A tyrosine on one strand of Protease II from Enterobacteriaceae, the target, lay against a cluster of nonpolar side chains from a 64-residue minibinder. All structures and outcomes described here were computed, and none was measured.

Target sequence: MGGMAITPDNTIMALAEDFLSRRQYGIRFRNLETGNWYPELLDNVEPSFVWANDSWTFYYVRKHPVTLLPYQVWRHAIGTPASQDKLIYEKKTIPITSACIKRPRSTM

Starting binder: EPPKYVPDAAIMMDKDGDNPRLISSKEVYKYMGSKEEVEKYNDGDVVTLPSGNKLMIIKTPKPN

A model of the two together, with the target as the first chain:
Amino acid sequence: MGGMAITPDNTIMALAEDFLSRRQYGIRFRNLETGNWYPELLDNVEPSFVWANDSWTFYYVRKHPVTLLPYQVWRHAIGTPASQDKLIYEKKTIPITSACIKRPRSTM
Amino acid sequence: EPPKYVPDAAIMMDKDGDNPRLISSKEVYKYMGSKEEVEKYNDGDVVTLPSGNKLMIIKTPKPN
């Protein structure tokens, strides 16, 4: 089940889609004035996202690659590569193997 | 005149910071009670709600 959000100025649509039978959501953007799709894809996302008031900035939630739980919030500028997105929030996670270490080795 | 210092969004999370999820600018006021209350906070400020959940205010930086 995906989702859709339209910018406050009604010019851009964000569409969350499940990849075929993979249960992995991605978000694409369509320019509603031209009908063309923006080139970037935001992948590994939760269906939790919002547009900023400027109609060009988009906030979205990414899942942890191992636990698959939501853990990061990112800021995206429409029309730019997803690699340039800015991390806004990250829940600190302790890798399971690291959490099993009984005591710290270093005093430095 | 003064820019609108309304939030663009908020991040709702559990009291331990788990399960971050986004709240739209329109819904932020529902949790804070008023526009004036929300406008007191800066980008990145965290408010603890009566439920124990936390709300982190997001105000998109302006160019310049």
């Amino acid at each position: 089940m995906g989702g859709m959000a339209i910018t406050p100025d009604n010019t851009i649509m964000a569409l969350a889609e499940d990849f075929l039978s993979r249960r992995q959501y991605g978000i694409r953007f369509r320019n509603l004035e031209t009908g063309n799709w923006y080139p970037e894809l935001l992948d590994n996302v939760e269906p939790s996202f919002v547009w900023a008031n400027d109609s060009w900035t988009f906030y979205y939630v990414r899942k942890h690659p191992v636990t698959l739980l939501p853990y990061q919030v990112w800021r995206h500028a429409i029309g730019t590569p997803a690699s340039q997105d800015k991390l806004i929030y990250e829940k600190k996670t302790i890798p399971i193997t690291s959490a099993c270490i009984k005591r710290p080795r270093s005093t430095m | 005149e003064p820019p609108k210092y309304v939030p663009d969004a908020a991040i709702m999370m559990d009291k331990d910071g788990d399960n971050p999820r986004l709240i739209s600018s329109k819904e932020v006021y529902k949790y804070m009670g008023s526009k004036e209350e929300v406008e007191k906070y800066n980008d990145g400020d965290v408010v603890t709600l009566p439920s124990g959940n936390k709300l982190m205010i997001i105000k998109t930086p302006k160019p310049n």

That tyrosine was Tyr89, met by the binder's Ile11, Met13, Pro20 and Met56. Nearby, binder Leu22 rested on a hydrophobic patch formed by the target's Phe49, Val50, Tyr59, Tyr60, Val61 and Val73. The target's loops offered polar partners in Asn53 and Lys91.

The first variant, S25K, left predicted binding essentially unchanged. In the binder's first helix, lysine hydrogen-bonded to target Asn53 just as serine had. The starting binder remained the working design.

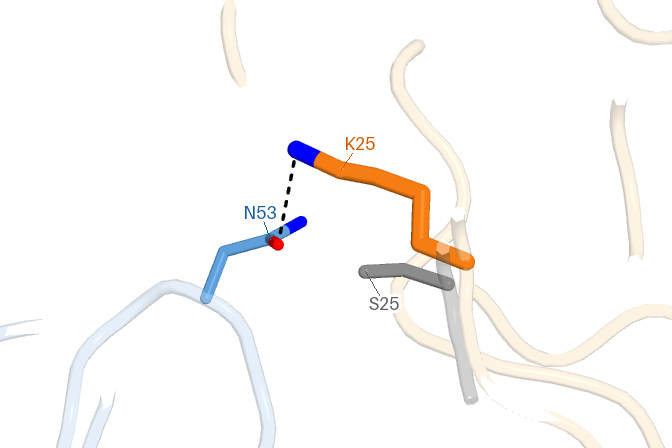
S25K is shown beside target Asn53, with the old side chain gray, the new one orange and the target blue. Only one of the repeated predictions is pictured each time, with dashes for its possible hydrogen bonds; only those that persist from model to model count as bonds in the text.

With D16Q, P20T and I58Y together, the modelled interface deteriorated sharply. In the binder's loop, Thr20 kept proline's contact with target Tyr89 but lost Pro70 and Tyr71, and Gln16 found no steady partner. Binder Tyr58 gained a hydrogen bond to the backbone of target Ile88, while binder Leu22 lost its backbone bond to target Ser48. Removing the rigid proline may have unsettled the loop, though no edit was isolated.

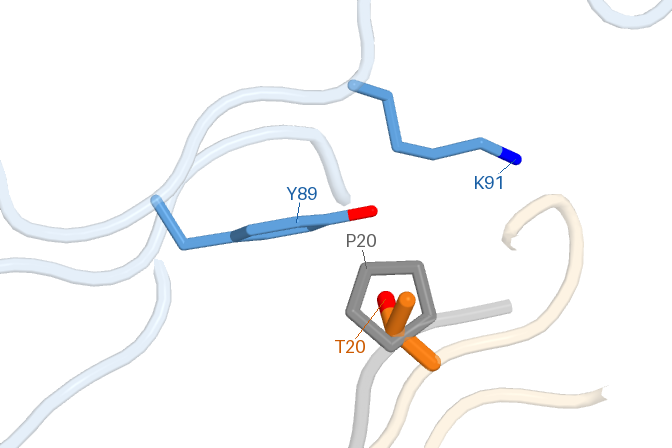
P20T is shown near target Tyr89 and Lys91, with the old binder laid onto the new pose.

P3E made no appreciable difference to the modelled interface. Neither proline nor glutamate at this loop position was in steady contact with the target.

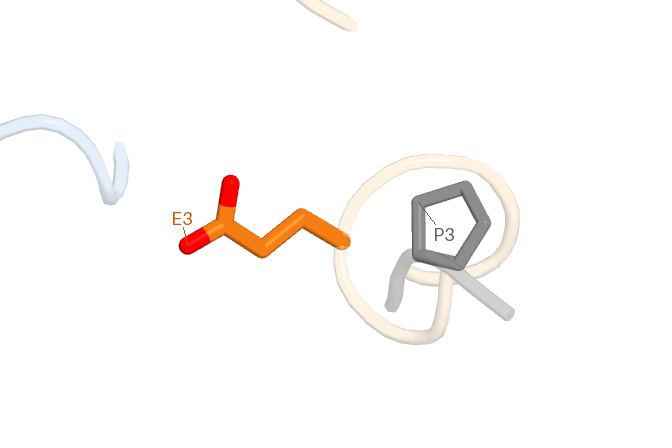
P3E is shown with the old binder laid onto the new pose and no target residue close enough to draw.

Combining M13S, R21L and L22W made predicted binding far weaker. The binder could no longer be placed reliably, so its new contacts were unknown. Tryptophan may have been too bulky for the hydrophobic patch, or serine too small and polar to replace methionine against target Tyr89. Binder Arg21 had only grazed the target, but its replacement could also have contributed.

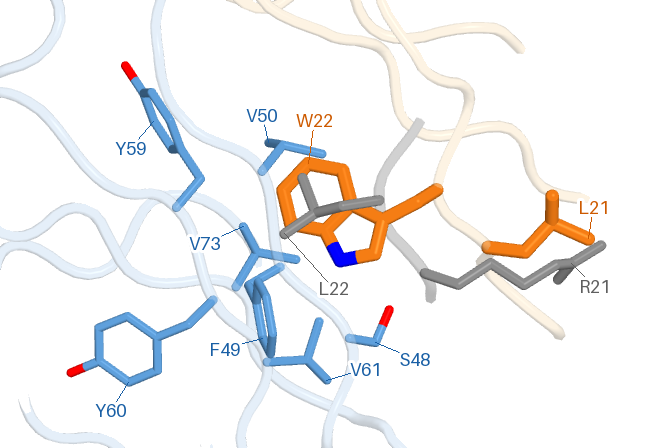
L22W and R21L are shown with target residues including Phe49, Val50, Tyr59 and Val61.

For D18S, L22I and V38A, predicted binding stayed about level. On the binder's second strand, Ile22 kept the backbone bond to target Ser48 and much of leucine's packing, though not that on Tyr60 or Val73. Binder Ser18 gave up a salt bridge to target Lys91, and position 38 in the second helix had no steady contact either way. The working design was still the original.

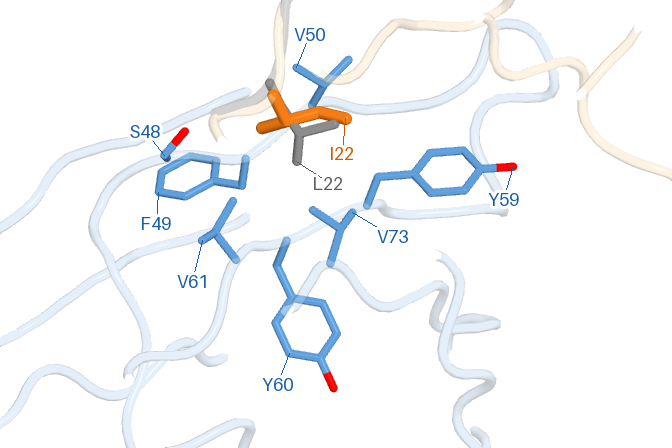
L22I is shown against target Ser48, Phe49, Val50, Tyr59 and their neighbours.

D16N neither improved nor harmed the modelled interface noticeably. The binder's loop aspartate had only brushed target Lys91, and the backbone hydrogen bond that asparagine made to it apparently added little.

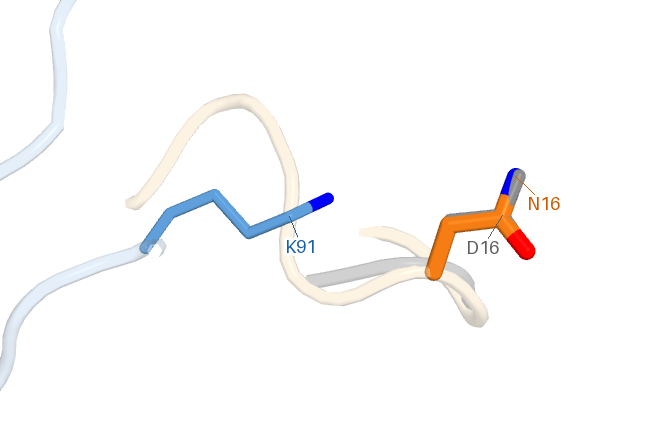
D16N is shown next to target Lys91.

P7L, I11V and D18S together gave stronger predicted binding, and this variant became the working design. On the binder's first strand, Leu7 kept a backbone bond to target Asn53, while the smaller Val11 held target Val73 but drew back from Tyr89. Binder Ser18 lay against target Lys91 in place of the salt bridge. Elsewhere, binder Asp8 traded its hydrogen bonds with target Asn53 for packing and a hydrogen bond with Tyr59, and binder Met56 reached target Ile88. The strand may have settled more favorably against the target, but no single edit could be credited.

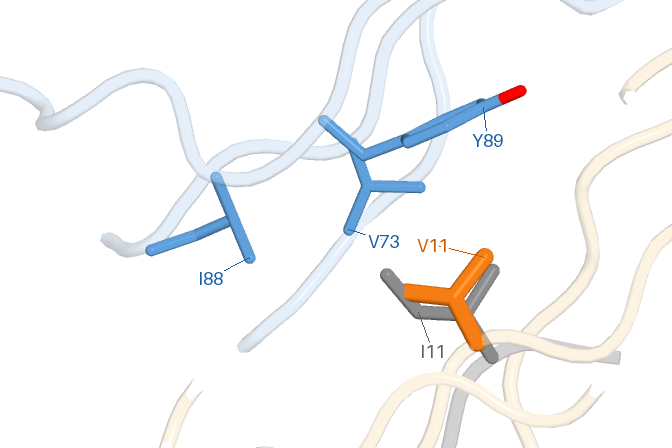
I11V is shown with target Val73, Ile88 and Tyr89.

The next variant carried L7Y, R21T and M56N, and its modelled interface deteriorated greatly. On the binder's fourth strand, Asn56 scarcely reached target Ile88 and Tyr89, where methionine had packed. Binder Tyr7 lost the backbone bond to target Asn53, binder Asp8 left target Tyr59, and position 21 stayed marginal. A short, polar amide plausibly suited those nonpolar side chains poorly, although the other edits may have shared the blame.

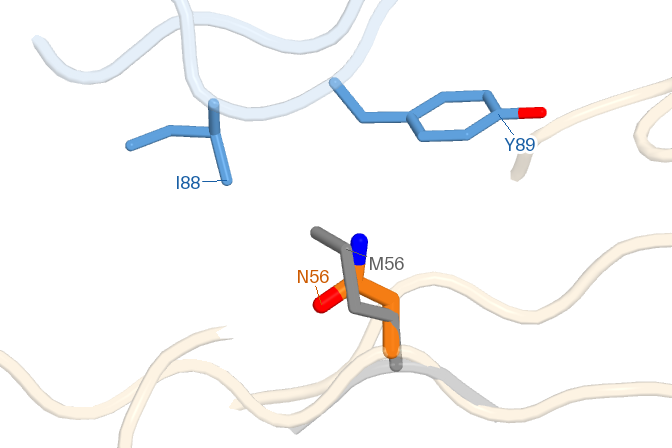
M56N is shown facing target Ile88 and Tyr89.

D16N, tried on the new working design, again left predicted binding much the same. Aspartate had no steady contact here, and asparagine only skimmed target Lys91.

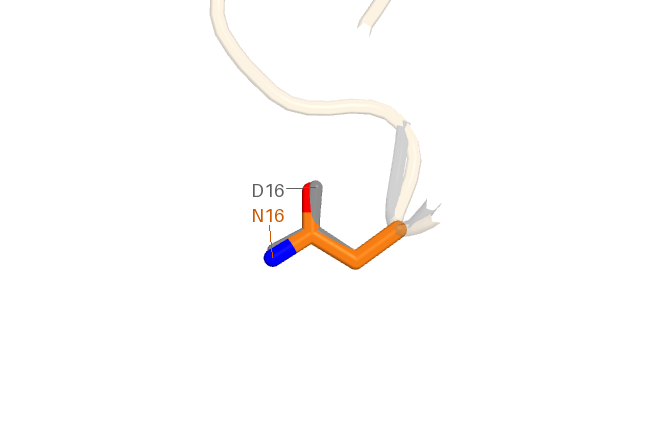
D16N is shown with no target residue near enough to draw.

The modelled interface held steady under M56W. Tryptophan packed against target Tyr89 but lost methionine's contact with Ile88, suggesting that another large hydrophobic side chain could serve without offering an advantage. The edit was not kept.

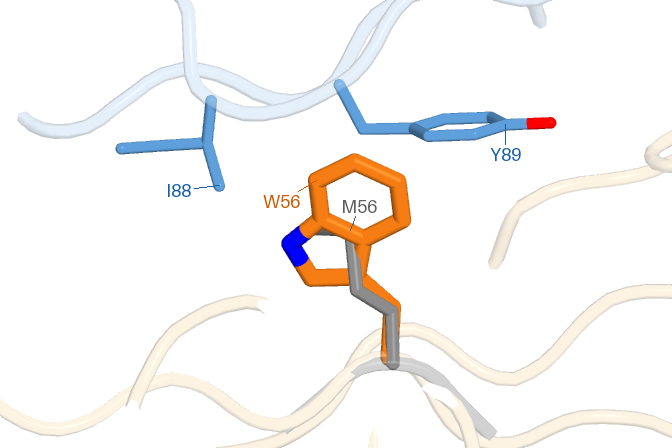
M56W is shown alongside target Ile88 and Tyr89.

A9D, L22F and M56R together weakened predicted binding. Binder Phe22 covered the hydrophobic patch but lost the backbone bond to target Ser48. Binder Arg56 replaced packing on target Ile88 and Tyr89 with a hydrogen bond to the Ile88 backbone. On the binder's first strand, Asp9 put a charge near target Val50, and Asp8 returned from target Tyr59 to Asn53. Either the added bulk or the charges beside nonpolar surface could have been responsible.

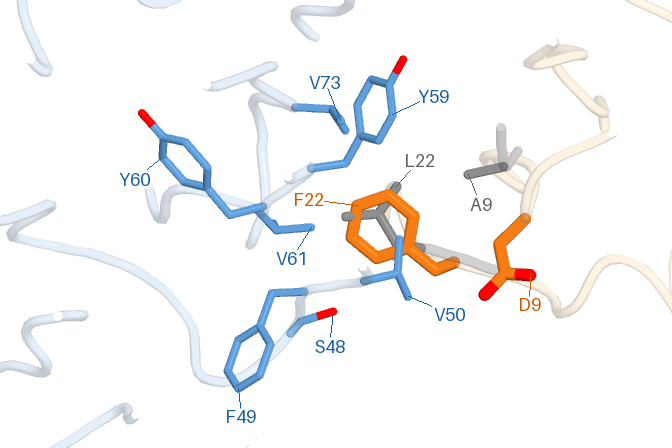
L22F and A9D are shown with target residues including Ser48, Val50 and Tyr59.

L22Q alone made predicted binding much weaker. Where leucine had sat on the target's aromatic and valine side chains, glutamine left the binder without a dependable placement. Since the two are broadly similar in size, the likely cause was the cost of burying a polar amide.

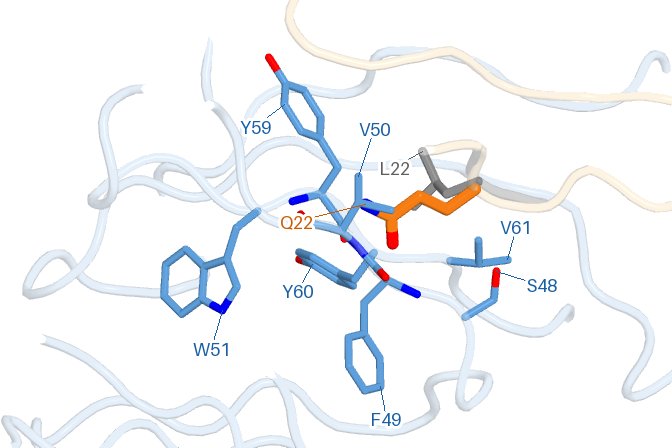
L22Q is shown laid onto the earlier design's pose, near target Phe49, Val50, Trp51 and Tyr59.

L22V alone improved the modelled interface and was carried into the working design. Valine kept the backbone bond to target Ser48 and the packing on Phe49, Val50, Tyr59, Val61 and Val73, giving up only Tyr60. Binder Ala9 also came to rest on target Tyr59. The shorter, still nonpolar side chain may have let the binder's first strand sit closer.

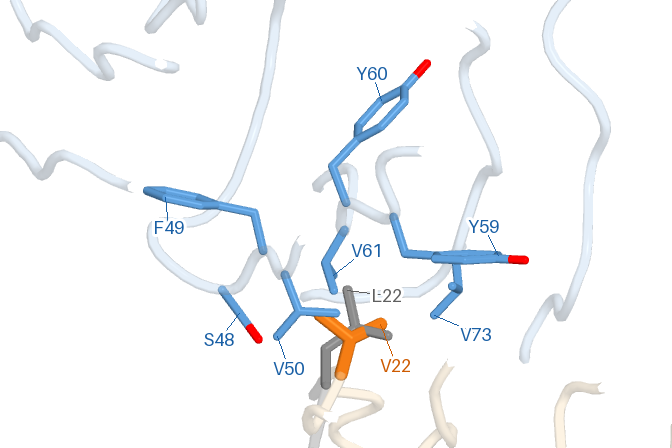
L22V is shown against target Phe49, Val50, Tyr59, Val61 and their neighbours.

After T60S, predicted binding was about the same. Threonine on the binder's fourth strand had only grazed target Tyr59 and Arg75, and serine still grazed Arg75, so the missing methyl group seemed to matter little.

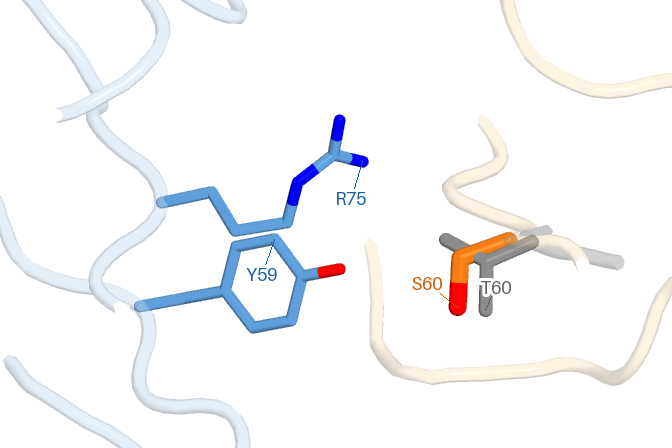
T60S is shown near target Tyr59 and Arg75.

E1S, S24T and S25K produced a modelled interface on a par with the working design's. Binder Thr24 packed against target Val50, binder Lys25 added packing to its hydrogen bond with target Asn53, and the first residue stayed free. The binder's Leu7 and Asp8 also gained bonds to Asn53, while its Val22 lost target Tyr59. The extra contacts brought no net benefit, and the edits were dropped.

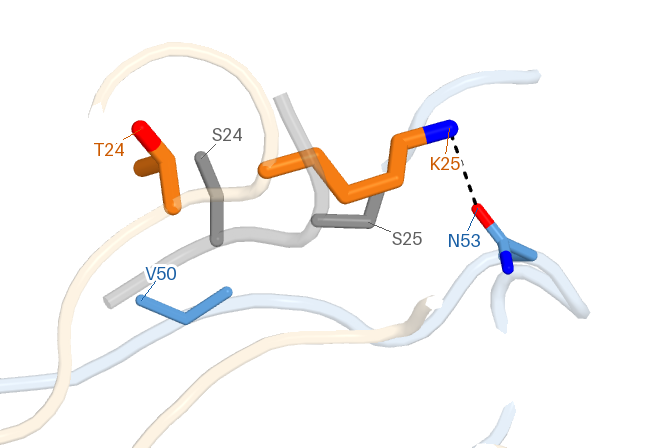
S25K and S24T are shown with target Val50 and Asn53.

With L7V, P20V and I58L, predicted binding became far weaker. Binder Val20 touched target Tyr89 and Lys91 but lost Pro70 and Tyr71. Hydrogen bonds from the binder's Gly17 backbone to target Tyr89 and from its Asp8 to target Tyr59 also disappeared. Binder Leu58 kept isoleucine's partners, and Val7 made a backbone bond to target Asn53, so suspicion again fell on the loss of proline, without proof.

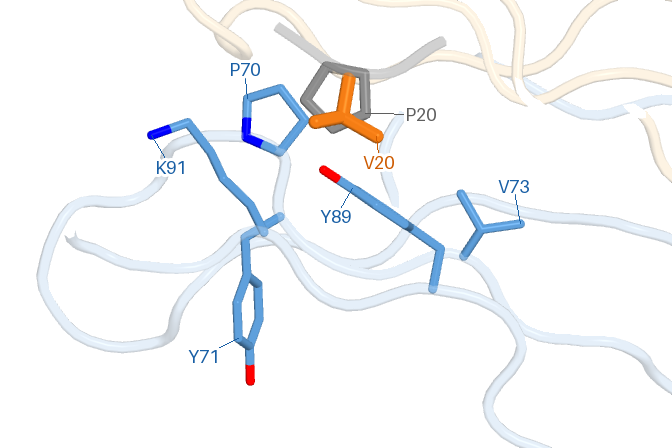
P20V is shown with target Pro70, Tyr71, Tyr89 and Lys91, the old binder laid onto the new pose.

The best design overall carried P7L, I11V, D18S and L22V. Its interface was modelled with confidence, and its predicted binding was far stronger than that of the starting binder.

Final binder: EPPKYVLDAAVMMDKDGSNPRVISSKEVYKYMGSKEEVEKYNDGDVVTLPSGNKLMIIKTPKPN

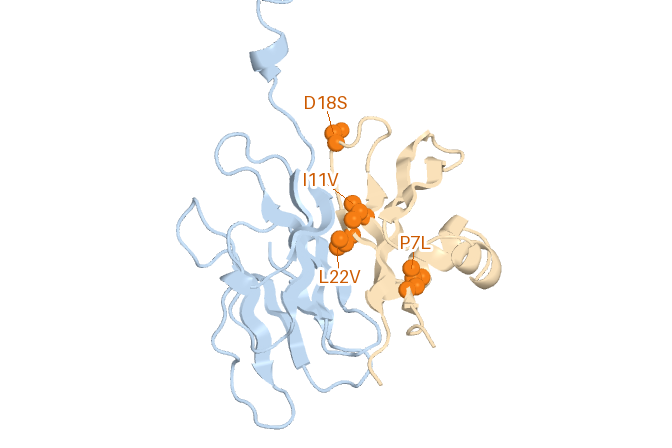
The whole final complex is shown with the target pale blue, the binder pale orange and the side chains that differ from the start as orange spheres.

Against this target, the predictions favored compact nonpolar side chains on the strand surface. Binder position 22 gave the clearest evidence: on the patch around target Phe49, Val50 and Tyr59, valine surpassed leucine and glutamine fared very badly. Isoleucine was tolerated in combination, whereas aromatic residues there appeared only in combined variants that lost ground. Around target Tyr89, the favored design used binder Val11, Met13, Pro20 and a large hydrophobic residue at 56, while its Ala9 and Ile58 met target Tyr59. Hydrogen bonds framed this packing, from binder Asp8 to target Tyr59, from binder Ser25 to target Asn53, and from the binder's backbone at 17 and 22 to target Tyr89 and Ser48.

The predictions argued against a polar residue at binder position 22 and, less certainly because the edits came in groups, against replacing Pro20 or putting a polar or charged residue at 56. They did not require the salt bridge to target Lys91, and gave little reward for extra hydrogen bonds to Lys91 or Asn53.